Substitutions in a nanobody against a bacterial RNA-binding protein

Target, a bacterial RNA-binding protein: MENKVTFKINGEHIELLALLKALGIAQTGGHAKMIVDSEEVTRNGITEHRRRAKCIKGDLICVGDQKIQLK

Starting nanobody, numbered sequentially: QVQLQESGGGLVQAGGSLRLTCALSERNYRTDGLGWFRQPPGKEREFVASLDWRYGEIHYTDSVKGRFTISRDNAENTLYLQMNSLKTEDTAVYYCAALAVSPYTGRPLRTYWGQGTQVTVSS

Computed backbone of the complex, before any changes:
């Protein structure tokens, strides 16, 4: 089974750190920074190094084995 | 290994309430993020609510704010979702999920899913 979920954003974007916290993947901003800095996150198939990347509707975010489709 | 079992689903009329329960089997490692997801008929599994176990931060998807309450008891083995003012659009299979993290680095290792519990809201 594919480990994929959708997440509805409110507005034009969600910052990557905020997304990780909202999903419970990261507990704090520091934890979220560590996950991003460890190259655990891809955005549309490309490793995302920017902690405050503005993720938009249509983006596919992968963290560990979790896929997150932004809508 | 973390094992999750949902219960409390059923058939309820619109405006009614249900309380979902997720039993977590305890293992000797951290599960820092806990949440509820749902899969409506013919749709993808979607985020509903999350609870940061350590700091108590809670997030809800906008469509359930004010109607649903996520909580965890002090014994730390049970996650709840209190669903009030239910609408037909809340009809879905509801899943609980837990993120296991490395006890050494804090890096995400695996998302564990329950088997799901059906919630059907009739008009």
């Amino acid at each position: 089974m594919e480990n994929k979920v959708t997440f509805k954003i409110n507005g034009e974007h969600i910052e990557l750190l905020a997304l990780l916290k909202a999903l419970g993947i990261a507990q704090t901003g520091g934890h979220a920074k560590m996950i991003v800095d460890s190259e655990e996150v891809t955005r549309n198939g490309i490793t995302e190094h920017r902690r405050r990347a503005k993720c938009i509707k249509g983006d596919l975010i992968c963290v560990g084995d979790q896929k997150i489709q932004l809508k | 290994q973390v094992q999750l079992q949902e219960s409390g689903g059923g058939l309820v009329q619109a405006g009614g309430s249900l309380r979902l329960t997720c039993a977590l089997s305890e293992r000797n490692y951290r599960t820092d993020g806990l949440g509820w997801f749902r899969q409506p008929p013919g749709k993808e599994r979607e985020f509903v609510a999350s609870l940061d176990w350590r700091y108590g931060e809670i997030h809800y998807t906008d469509s359930v704010k004010g109607r649903f309450t996520i909580s965890r008891d002090n014994a730390e083995n049970t996650l709840y979702l209190q669903m009030n003012s239910l609408k037909t659009e809340d009809t879905a299979v509801y899943y609980c999920a837990a993120l296991a993290v490395s006890p050494y680095t804090g890096r995400p290792l695996r998302t564990y899913w329950g088997q799901g519990t059906q919630v059907t809201v009739s008009s």

All structures and binding effects are model predictions, and experiments could show otherwise.

The first variant carries L99E and R107N in CDR3. In the starting nanobody, L99 rests against target I25, while R107 touches target M34 and S38 and forms a salt bridge with E40. Predicted binding is greatly reduced, and no reliable pose emerges. A charge beside I25 and the loss of the salt bridge are both plausible causes.

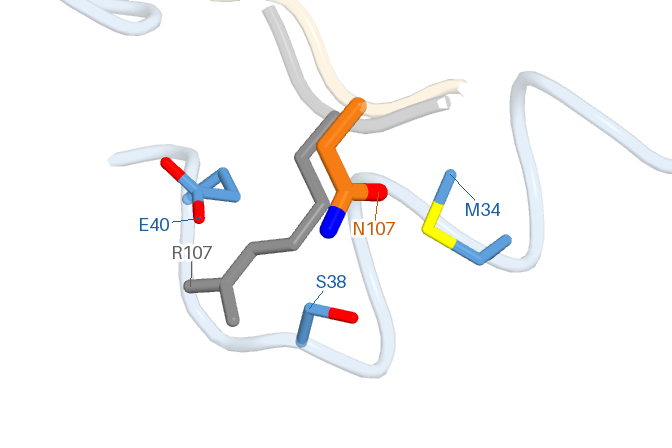
R107N on the parent's pose, with the old side chain gray, the new one orange and target M34, S38 and E40 blue. Throughout, dashed lines are the polar contacts of just the one model drawn; a bond that most other predictions lack is treated as absent in the text.

L99W alone replaces the leucine beside target I25. This variant is a far better predicted binder and becomes the parent. W99 contacts both L23 and I25 of the target, although binder R107 leaves target M34. The larger ring probably covers this hydrophobic patch more fully.

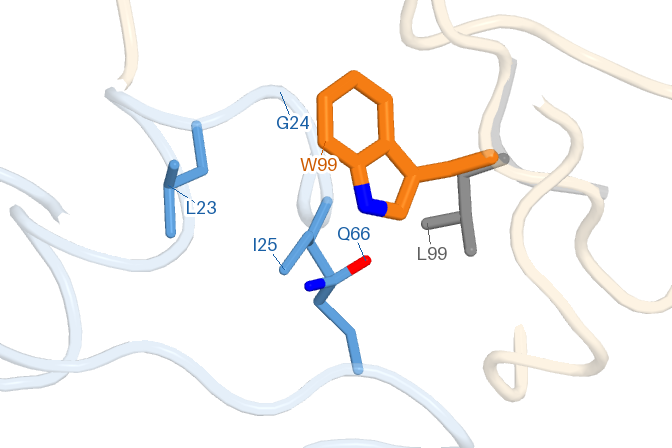
L99W with target L23, G24, I25 and Q66.

R110Y changes a CDR3 arginine that only grazes target D65. The variant is inferior by the score. Y110 makes backbone hydrogen bonds with target N3 and Q66, but the nanobody sits differently, so these bonds are not simple additions to the parent's interface.

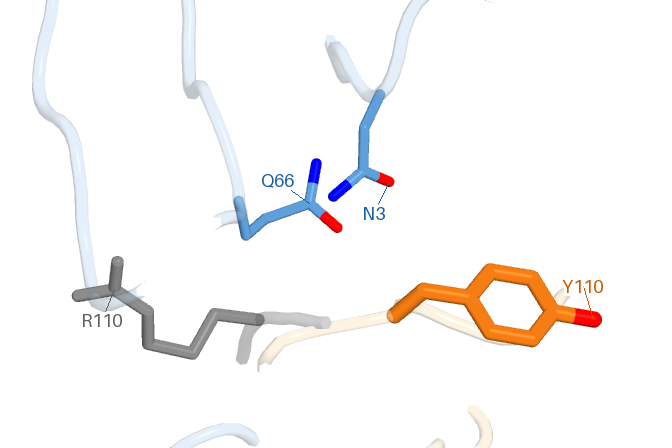
R110Y with target N3 and Q66, the parent overlaid on the new pose.

D32G in CDR1 is combined with S50N and Y55H in CDR2. D32 contacts target Q27, S50 hydrogen-bonds to the target A22 backbone, and Y55 lies against target Q27 and T28. Predicted binding is essentially unchanged, and the parent stays. G32 and H55 keep only faint contacts, while N50 meets target L23 and binder P108 gains target I25, perhaps offsetting the losses.

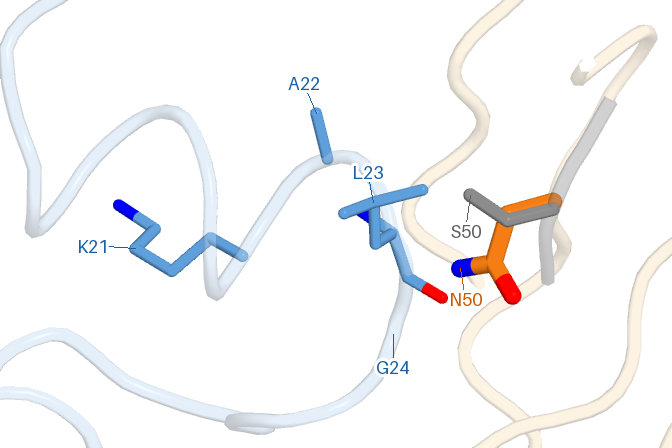
S50N with target K21, A22, L23 and G24.

S50G and R110L replace the serine bonded to target A22 and the arginine near target D65. The result is a much poorer predicted binder that cannot be placed reliably. Losing the serine hydroxyl may matter, but neither substitution is tested alone.

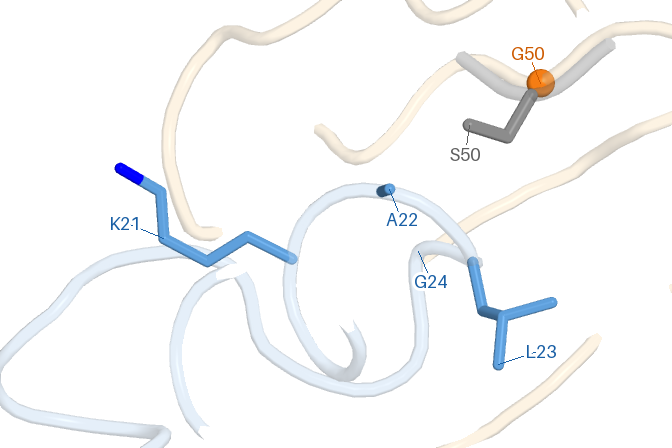
S50G on the parent's pose, with target K21 to G24.

Y55F accompanies P108I in CDR3. Y55 touches target Q27 and T28, and P108 sits against target I35, E40 and V63. By the score, the pair is far inferior. F55 keeps the tyrosine's contacts, whereas I108 trades the proline's for target I25. Binder D32 gains a backbone hydrogen bond to target Q27, but binder G106 and T111 lose their bonds to target H31 and Q66, respectively. A disturbed CDR3 may be responsible.

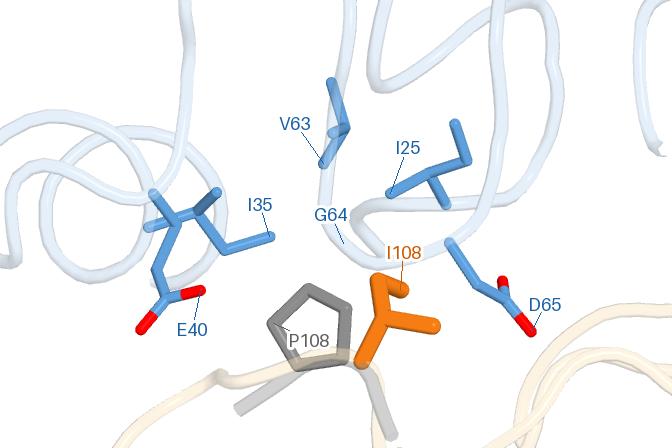
P108I with target residues including I25, I35, E40 and V63.

Y55W, W99L and T111D alter the tyrosine on target Q27 and T28, the tryptophan on target L23 and I25, and a CDR3 threonine hydrogen-bonded to target D65 and Q66. Predicted binding is sharply reduced, with no dependable pose. Leucine would cover less hydrophobic surface, and D111 could repel target D65, though the effects are not separated.

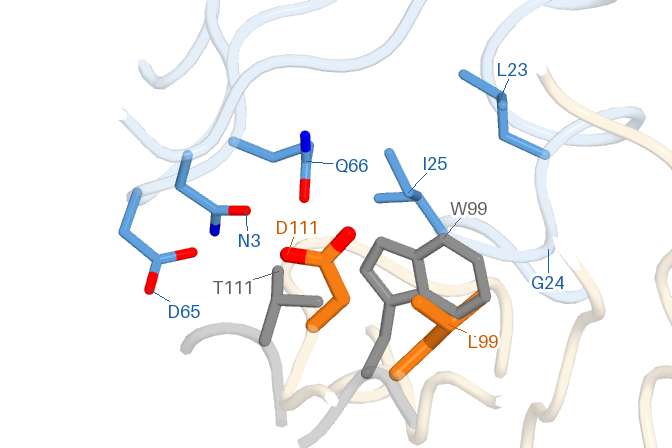
W99L and T111D on the parent's pose, near target L23, I25, D65 and Q66.

The next variant combines R54K in CDR2 with G106A and T111R in CDR3. R54 has no steady contact, the G106 backbone bonds to target H31, and T111 bonds to target D65 and Q66. It is a poorer predicted binder. K54 grazes target Q27, A106 exchanges its bond for contact with target I35, and R111 bonds only to Q66. Binder L109 gains target I25, but binder R45, W99 and P108 each lose a contact, suggesting a looser fit.

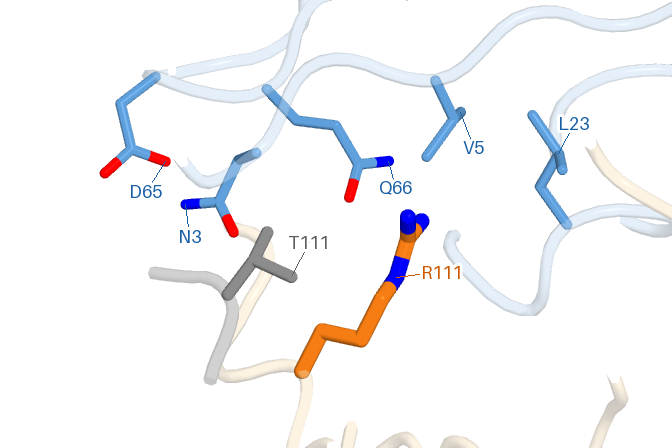
T111R with target N3, V5, L23, D65 and Q66.

S50R puts a long, charged side chain in place of the serine bonded to target A22. This variant is far inferior by the score. R50 nevertheless bonds to the backbone of target K21 and A22 and touches A22, L23 and G24. These contacts do not explain the result, though partly burying a charge may be costly.

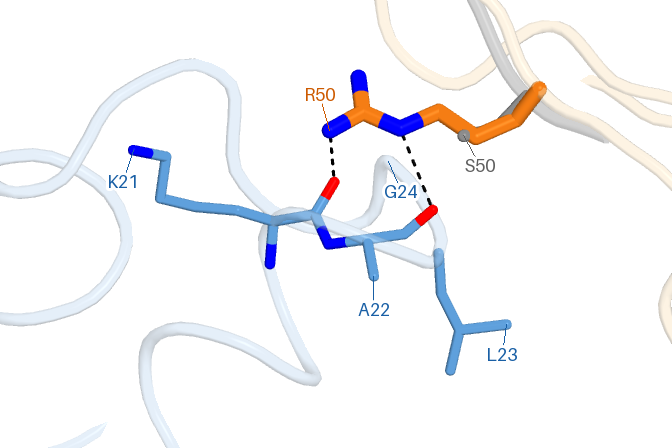
S50R with target K21, A22, L23 and G24.

W99S removes the ring lying over target L23 and I25. Predicted binding is greatly reduced, and the pose becomes uncertain. A small polar side chain presumably cannot cover the hydrophobic patch.

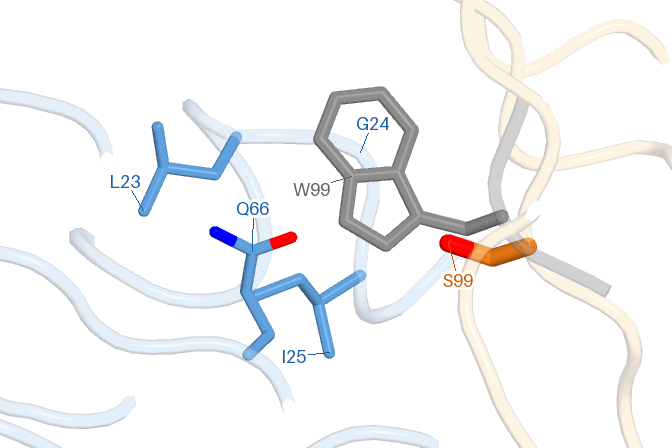
W99S with target L23, G24, I25 and Q66.

Y55D exchanges the tyrosine on target Q27 and T28 for a short acid. A much poorer predicted binder results. D55 only brushes Q27, which binder R54 now contacts, and framework D62 loses its packing against target N10. Because the histidine variant gave up similar packing without a net penalty, the negative charge is a likely contributor.

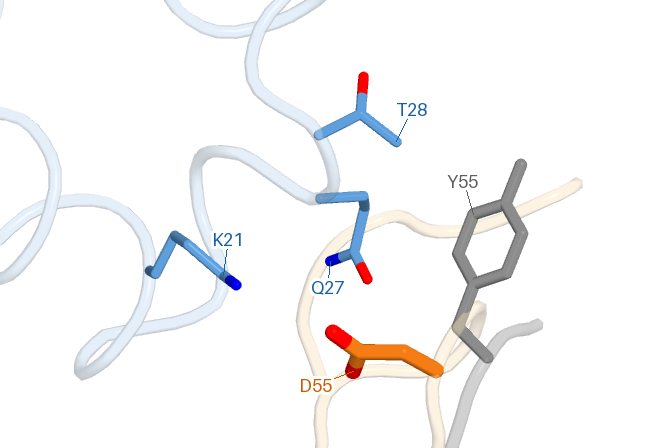
Y55D with target K21, Q27 and T28.

T105V swaps a hydroxyl for a methyl group at a CDR3 position that scarcely reaches target M34. Predicted binding is reduced. V105 has no steady contact, and although binder S50 gains target L23, binder G106 loses its bond to target H31. Binder D62 and R107 also lose packing. The hydroxyl may help to shape the loop.

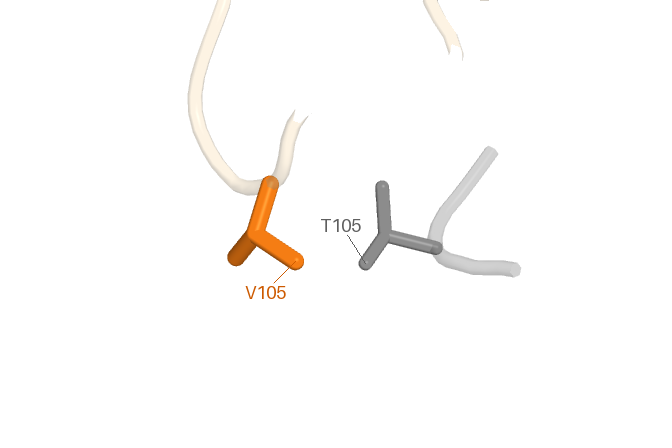
T105V, with the parent overlaid on the new pose.

R30N changes a CDR1 residue without steady contacts, while W99L replaces the ring on target L23 and I25. The variant is inferior by the score. N30 stays clear of the target and L99 reaches only I25, again suggesting that the wider coverage of tryptophan matters.

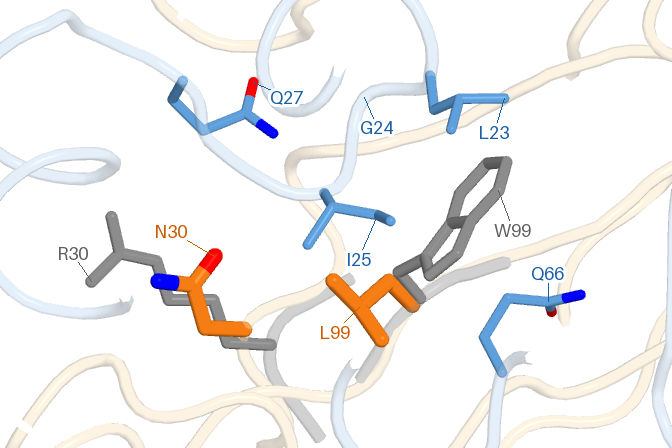
W99L and R30N with target L23, G24, I25, Q27 and Q66.

S102D and R107K both lie in CDR3, where S102 has no steady partner and R107 rests against target E40. Predicted binding is improved, and this variant becomes the parent. D102 remains unengaged, while K107 keeps the E40 contact and adds a salt bridge to it. That pairing may explain the gain, but an indirect effect of D102 cannot be excluded.

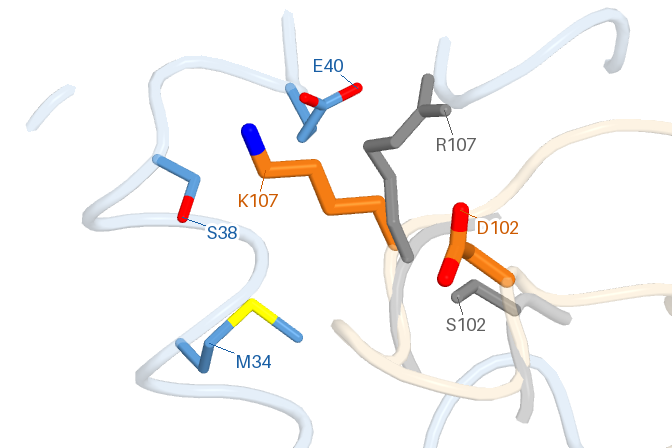
R107K and S102D with target M34, S38 and E40.

T31S in CDR1 comes with D32H and Y55M. In this parent, T31 has no steady contact, D32 hydrogen-bonds to target Q27, and Y55 touches target T28. The combination is a poorer predicted binder. H32 merely grazes Q27, and neither S31 nor M55 engages the target, so a weaker hold on this target loop is the likely cause.

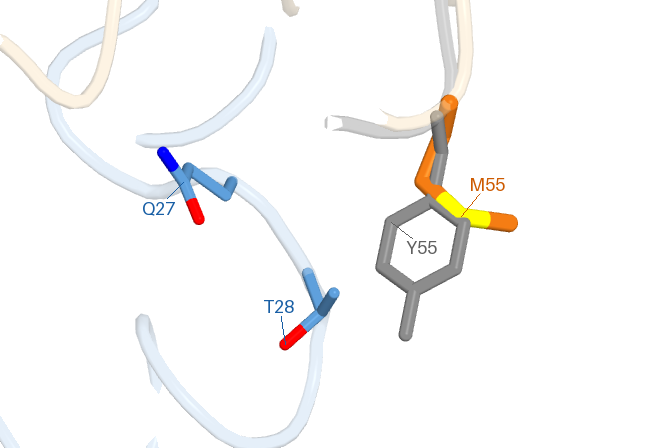
Y55M with target Q27 and T28.

D52N in CDR2 is combined with Y55R and P108F. D52 touches target Q27, Y55 touches target T28, and P108 contacts target I35, E40 and V63. The variant is superior by the score and is kept. N52 hydrogen-bonds to the Q27 backbone, and R55 retains T28. F108 lies against target I25, V63 and Q66 and makes a backbone hydrogen bond to E40. Binder Y29 and V101 gain target Q27 and H31, respectively, while the K107 salt bridge and the bonds from T111 to target D65 disappear. Aromatic packing and new hydrogen bonds probably outweigh these losses, though no single substitution can be credited.

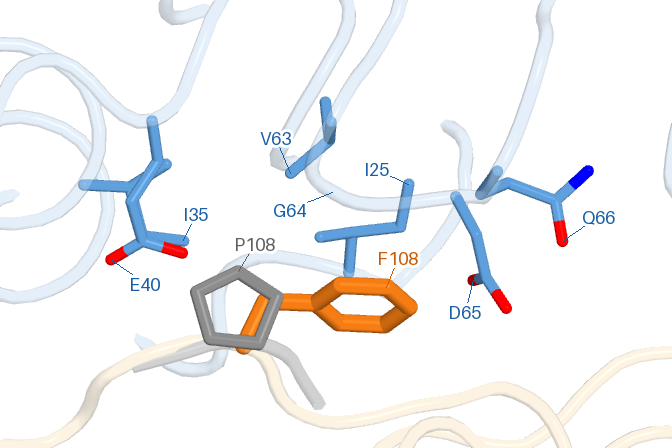
P108F with target residues including I25, E40, V63 and Q66.

The best design carries D52N, Y55R, L99W, S102D, R107K and P108F, and is a far better predicted binder than the start: QVQLQESGGGLVQAGGSLRLTCALSERNYRTDGLGWFRQPPGKEREFVASLNWRRGEIHYTDSVKGRFTISRDNAENTLYLQMNSLKTEDTAVYYCAAWAVDPYTGKFLRTYWGQGTQVTVSS

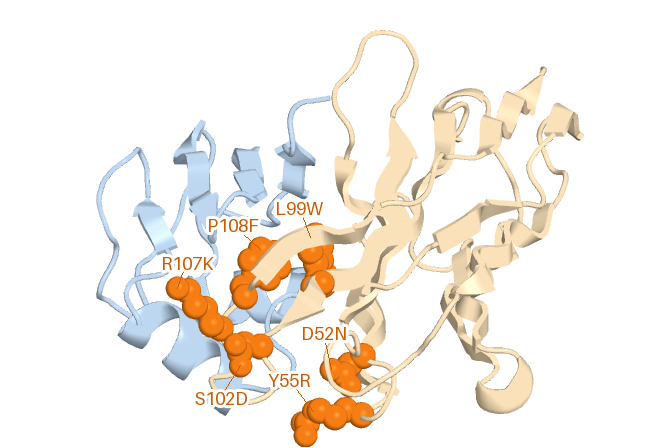
The final complex, with the target pale blue, the binder pale orange and the substituted side chains as orange spheres.

The predictions favor a binder that covers the target's hydrophobic L23, I25 and V63 surface. The clearest preference is for tryptophan at binder position 99, over leucine or serine. Phenylalanine at 108, lysine at 107, aspartate at 102, asparagine at 52 and arginine at 55 are supported only in combinations. Around this core, the favored designs keep small residues that hydrogen-bond: S50 to target A22, G106 to target H31 and T111 to target Q66. Framework F37, E44, R45, F47 and W113, never varied, hold the target's N3 to F7 stretch through packing, hydrogen bonds and a salt bridge.

The predictions disfavor arginine at binder position 50, aspartate at 55, valine at 105 and tyrosine at 110. Variants modelled without the G106 bond to target H31 also fare worse, and extra contacts alone do not ensure improved predicted binding.